The target is Saposin-B-Val: GDVCQDCIQMVTDLQNAVRTNSTFVEALVNHAKEECDRLGPGMADMCKNYISQYSEIAIQMMMHMQPKDICGLVGFCEEV

The starting binder is a nanobody, numbered sequentially along its chain: QVQLVESGGGMVQPGGSLRLSCAASGFTLRHYLMSWVRRAPGKGPEWVSTIISRSGSTSYADSVKGRFTISRDNAKNTLYLQMNSLKPEDTALYYCATVELLGFPGEWHWGQGTQVTVSS

Predicted complex (target, then binder):
Amino acid sequence: GDVCQDCIQMVTDLQNAVRTNSTFVEALVNHAKEECDRLGPGMADMCKNYISQYSEIAIQMMMHMQPKDICGLVGFCEEV
Amino acid sequence: QVQLVESGGGMVQPGGSLRLSCAASGFTLRHYLMSWVRRAPGKGPEWVSTIISRSGSTSYADSVKGRFTISRDNAKNTLYLQMNSLKPEDTALYYCATVELLGFPGEWHWGQGTQVTVSS
């Protein structure tokens, strides 16, 4: 199907997972921190600290945005 | 090279109003958002409000909804935060922020912050 609609559904499902699964956010944040190791020593620690400090802000923003707006930002939907 | 410069902070009594400005430059990407984030003494950063660059859609933290209004002047490339009915708990260093891509880290751009102090 339509990549825009697929994105909207995925973001909606993500938001619902955050609302209904008390460990989902922690698992997501931990996975992002593990990806920091690809940057090598030193930079990995900075990346993990950055995620620790700002993940709450990013999640709060995402949870208060409409899926269409999020998908427009990532380029899957045309913004109005 | 994105640059963000906040201004308009100051001291004000409870119930008062302030208008913060954030002058932005260096933006060439069409898919971004602009936000206000604040940091109160002894606390971590708290998201306040967001506006989507092209659509103009806005969102607010529950703690400020109905009292604060985010807006933008595209001709001046400037973001605003109108803060009404200010409370002592709104005292914080207010930052303007943008994400040019939904990439993190390195994709966030921050200003230096402008201090808002609400006290009698």

All structures and binding effects described here are predicted by computation, and none has been measured.

The first candidate carries G106P in the binder's CDR3 and gives a predicted gain over the starting design. Glycine only grazes target Y50, whereas the proline backbone forms a hydrogen bond to it. Proline restricts backbone motion, so it may help hold the loop against this tyrosine. The candidate becomes the reference, the best design so far, on which the next mutation is made and judged.

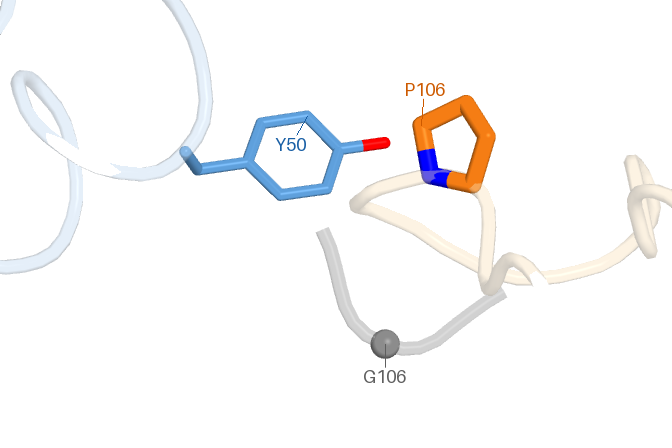
G106P beside target Y50, with the old binder laid onto the new pose, the old residue gray, the new one orange and the target blue. Each close-up shows one of several predicted models, with close polar atoms joined by dashes; only those that persist from model to model count as bonds in the text.

L102R, also in CDR3, is predicted to strengthen binding. Leucine has no consistent partner in the reference, while arginine donates hydrogen bonds to the backbone of target G72 and L73 and lies against V74 and G75. A target helix ends here, and its exposed carbonyls plausibly suit a long, positively charged side chain. L102R joins G106P in the reference.

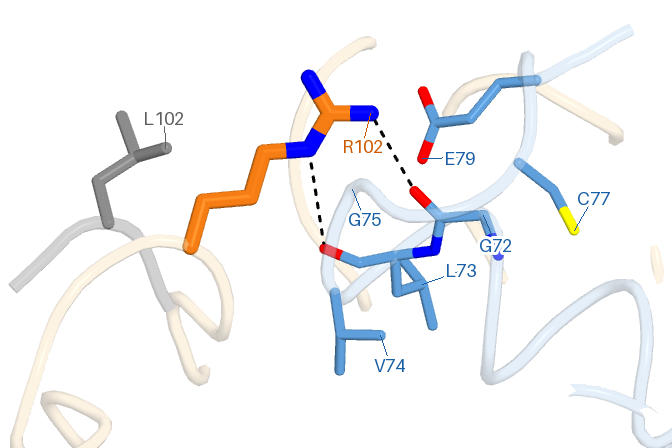
L102R with target G72, L73, V74, G75, C77 and E79.

P106G returns this CDR3 position to glycine and ranks worse. The backbone hydrogen bond to target Y50 survives in this model, but the proline's packing against the tyrosine disappears. The advantage of proline therefore seems to lie in its ring, through contact or stiffness, more than in the hydrogen bond. The reference keeps P106.

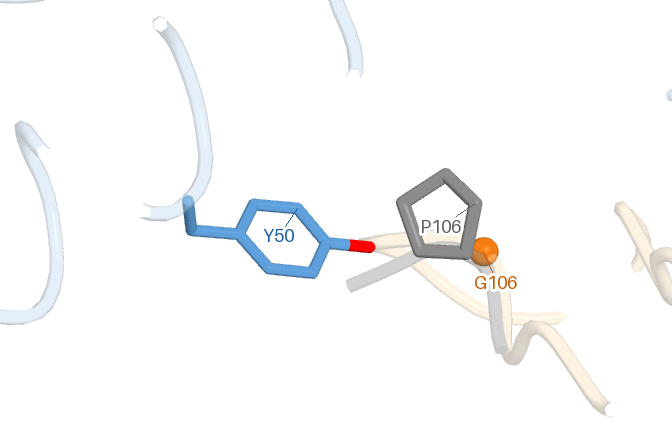
P106G next to target Y50.

In CDR1, L33G brings a predicted loss. Leucine rests on a hydrophobic patch formed by target M61, M65 and L73, and glycine retains only a faint contact with L73. CDR3 is affected too: binder R102 loses its hydrogen bond to target L73 and its contact with G75, and binder P105 leaves target Y50. The leucine probably both covers the patch and helps seat the binder, and it stays.

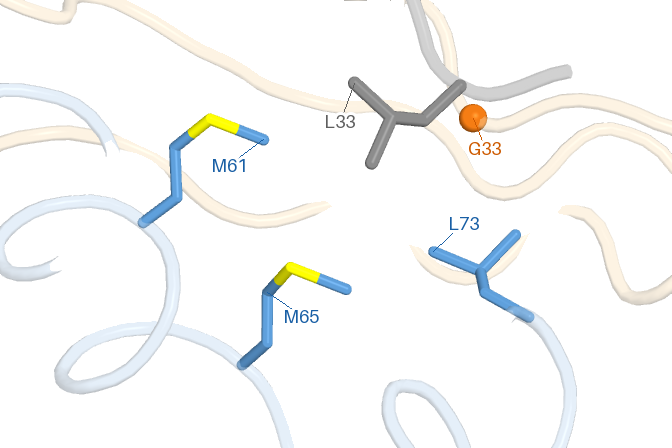
L33G with target M61, M65 and L73.

The candidate with S57M in CDR2 ranks far worse than the reference. The serine hydroxyl forms a hydrogen bond to target D69, whereas methionine merely lies against that residue. Taking a polar partner from a carboxylate and putting a nonpolar group beside it is a likely source of the penalty. Serine is retained.

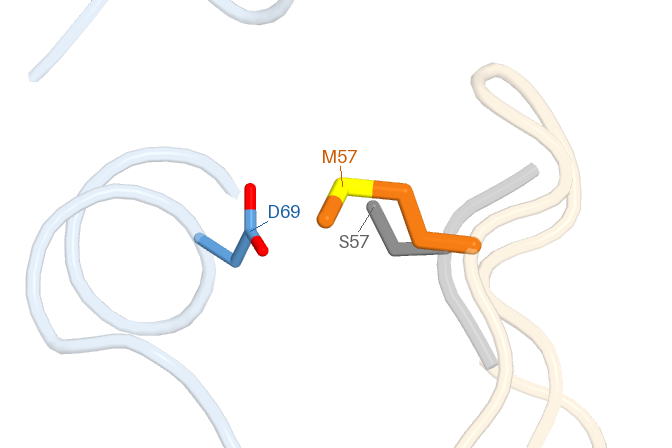
S57M beside target D69.

S55K, in the same loop, is predicted to weaken binding. Serine only brushes target D69, while lysine forms a salt bridge with it and reaches target V80. However, lysine also brings its charge close to target K68. That repulsion, along with the cost of stripping water from a charged group, may outweigh the salt bridge, and the mutation is dropped.

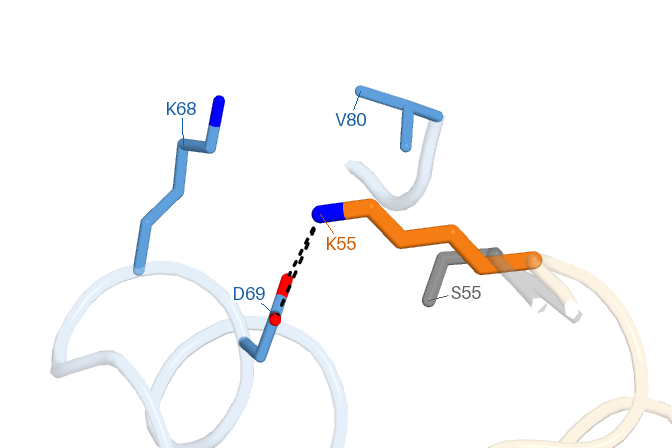
S55K with target K68, D69 and V80.

R54Y in CDR2 leaves the ranking about unchanged. Arginine lies against target E79. The tyrosine keeps that contact, adds one with target L73 and forms a hydrogen bond to the backbone of target D69, while binder H31 also comes against E79. The contacts do not explain why these additions bring no predicted gain. The reference keeps R54.

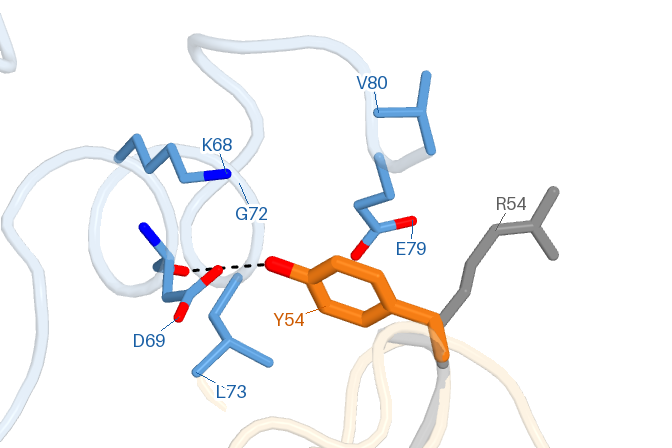
R54Y among target K68, D69, G72, L73, E79 and V80.

With I52Y, another CDR2 mutation, the design ranks worse. Isoleucine contacts target M65, D69 and L73, and tyrosine gives up L73. Binder R102 also loses its hydrogen bonds to target G72 and L73 and its contact with G75. The larger ring may shift the binder enough to unseat that arginine, and it is not kept.

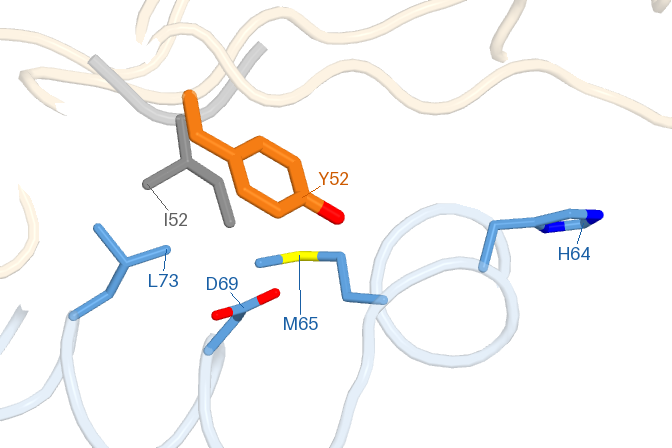
I52Y with target H64, M65, D69 and L73.

I52P puts proline at the same position and gives a predicted loss. Proline makes no lasting contact with the target, and binder R102 loses the same interactions as with tyrosine. A new hydrogen bond from binder S53 to target E79 does not make up the difference. Together, these candidates suggest that isoleucine's particular shape supports the neighbouring CDR3 contacts, and I52 remains.

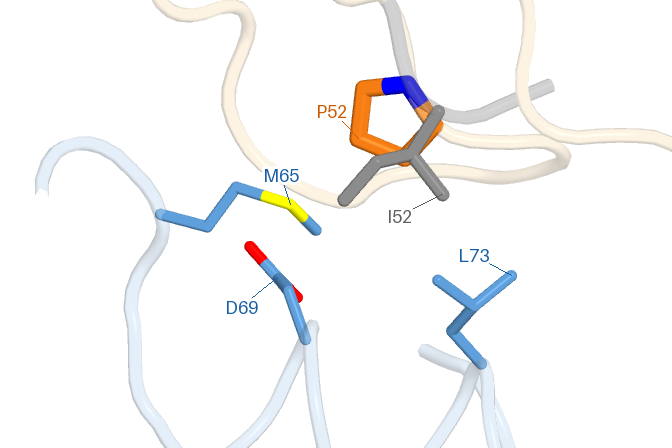
I52P with target M65, D69 and L73.

W108F in CDR3 produces a large predicted loss. Tryptophan spans target Y50, Y54, I57 and M61 and forms a hydrogen bond to Y50. Phenylalanine reaches only Y50, through packing and a backbone hydrogen bond. Binder S59 gains a hydrogen bond to the backbone of target H64, but binder R102 and P105 both lose contacts. The smaller ring appears unable to cover this broad helical surface, so tryptophan stays.

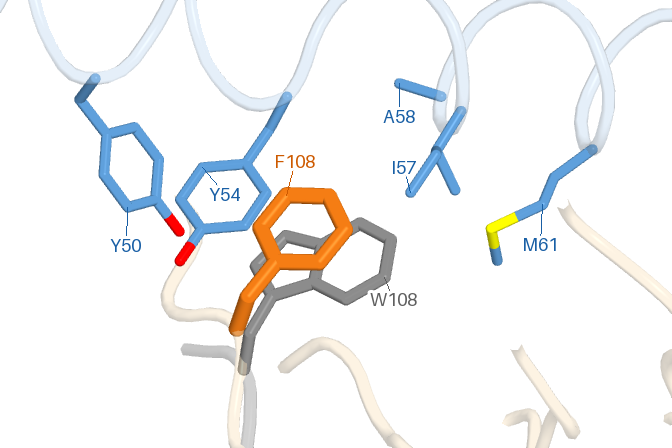
W108F with target Y50, Y54, I57, A58 and M61.

L101V shortens a CDR3 side chain and ranks better than the reference. Leucine and valine both sit against target L73 and V74. Elsewhere, binder I52 loses contact with target L73, and binder R102 with target G75, so the contacts do not account for the predicted gain. One possibility is that valine fits the same spot while giving up less conformational freedom. The reference now carries L101V, L102R and G106P.

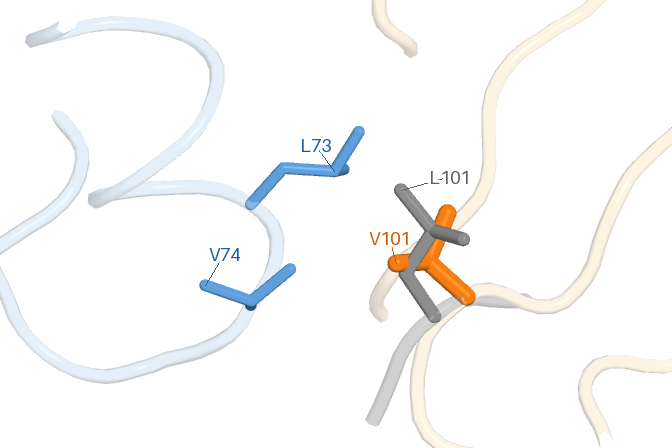
L101V beside target L73 and V74.

Back in CDR2, S55R is predicted to weaken binding. Serine now makes only a glancing contact with target V80. Arginine, like lysine before it, forms a salt bridge with target D69 while approaching the positive charge of target K68. Binder L33 gains contact with target M65, but binder H31 loses its hydrogen bond to target E79. The matching outcomes suggest that positive charge is poorly suited to this position, which remains serine.

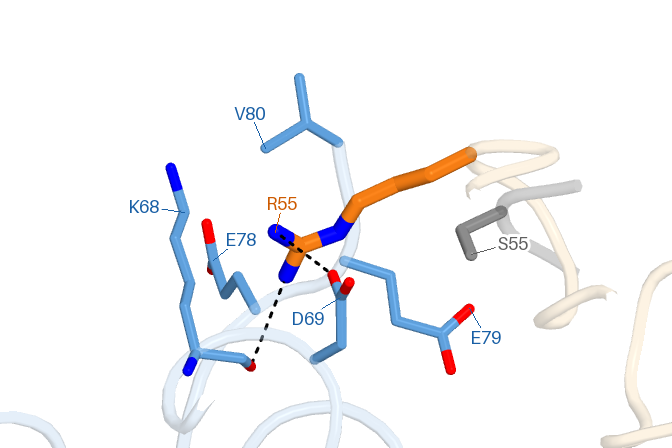
S55R with target K68, D69, E78, E79 and V80.

The CDR3 mutation W108L ranks far worse. Leucine still touches target Y50 but lacks tryptophan's hydrogen bond to it and its reach to Y54, I57 and M61. Binder H31 loses its hydrogen bond to target E79, and binder P105 separates from target Y50. New contacts from binder T50 to target M61 and from binder F104 to target L39 do not compensate. As with phenylalanine, a smaller hydrophobic group seems insufficient, and W108 is retained.

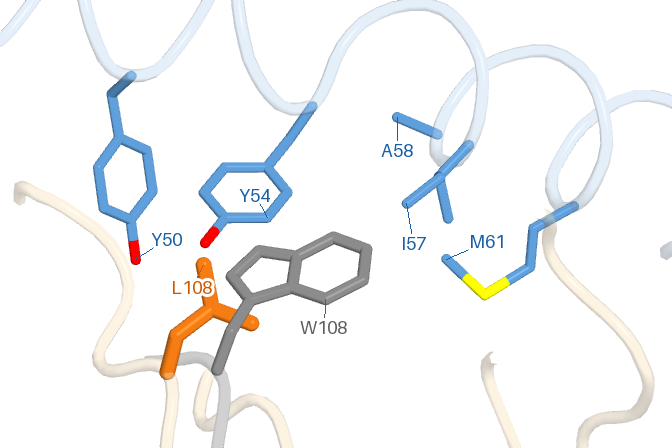
W108L with target Y50, Y54, I57, A58 and M61.

V101W, also in CDR3, is predicted to weaken binding greatly. Valine contacts target L73 and V74, whereas tryptophan holds only V74, and the adjacent binder R102 loses its hydrogen bonds to target G72 and L73. The bulky ring probably displaces this stretch of the loop. That would fit the order of valine, then leucine, then tryptophan at this position, and valine stays.

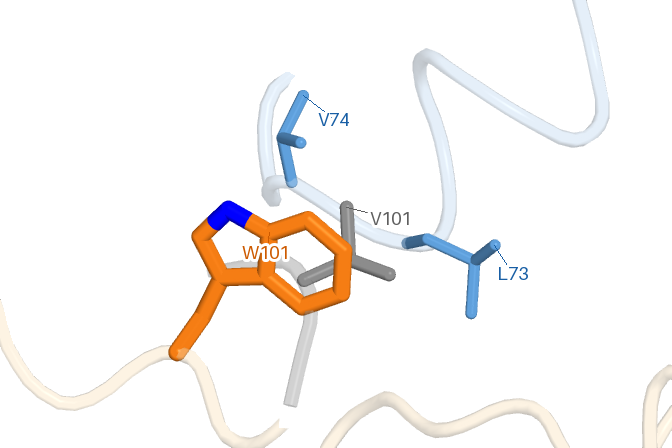
V101W beside target L73 and V74, with the old binder laid onto the new pose.

H31Y in CDR1 results in a predicted loss. Histidine forms a hydrogen bond to target E79, while tyrosine only skims E79 and L73. Tyrosine can also donate a hydrogen bond, but its hydroxyl sits farther from the backbone and may miss the required geometry. The reference keeps histidine.

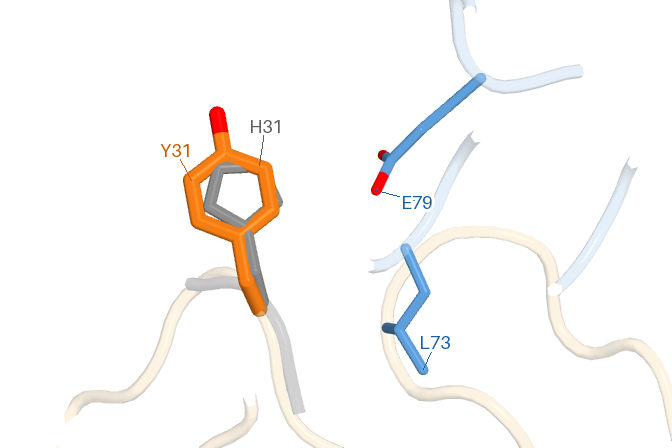
H31Y with target L73 and E79.

The candidate carrying P105N in CDR3 ranks far worse. Proline rests against target Y50, and asparagine finds no stable partner. Binder R54 also loses its salt bridge with target E79, and binder R102 its hydrogen bonds to target G72 and L73. Such widespread effects suggest that this proline shapes the loop as well as touching the tyrosine, and it is kept.

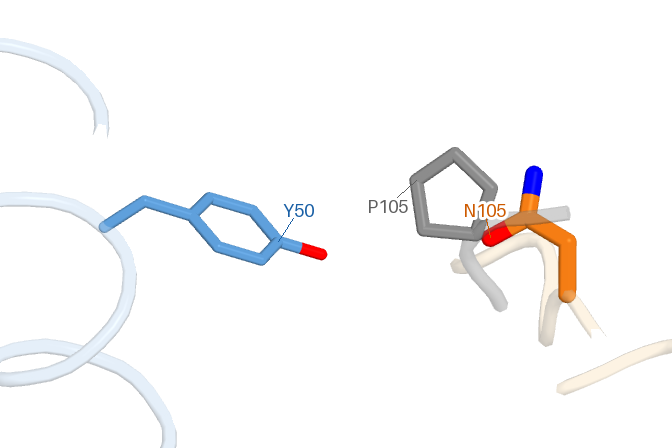
P105N next to target Y50.

The best design overall combines L101V, L102R and G106P. It ranks far better than the starting design, although its interface is predicted with only moderate confidence.

Its sequence is: QVQLVESGGGMVQPGGSLRLSCAASGFTLRHYLMSWVRRAPGKGPEWVSTIISRSGSTSYADSVKGRFTISRDNAKNTLYLQMNSLKPEDTALYYCATVEVRGFPPEWHWGQGTQVTVSS

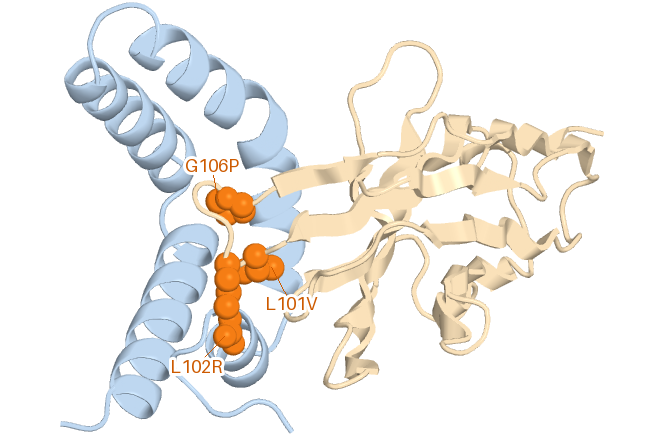
The final complex, with the target pale blue, the binder pale orange and the side chains from L101V, L102R and G106P as orange spheres.

Against this target, the predictions favor broad hydrophobic coverage of the helical surface formed by Y50, Y54, I57 and M61. Binder W108 spans that surface, and neither phenylalanine nor leucine replaces it. The binder's framework residues V37, P45, W47 and W110 also contact it, though they are untested. Prolines are preferred at binder positions 105 and 106, beside target Y50.

Around target M65 and the helix ending at V74, the predictions favor aliphatic side chains of fitting size: leucine at binder position 33, isoleucine at 52 and a compact valine at 101. They also favor well-placed hydrogen bond donors, with binder R102 reaching the backbone of target G72 and L73, binder S57 reaching target D69, and binder H31 reaching target E79. Binder position 54 accepts arginine or tyrosine about equally.

In the binder, the predictions disfavor bulk at 101, removal of the side chain at 33, tyrosine or proline at 52, methionine at 57, and a positive charge at 55 near target K68, even when that charge makes a salt bridge.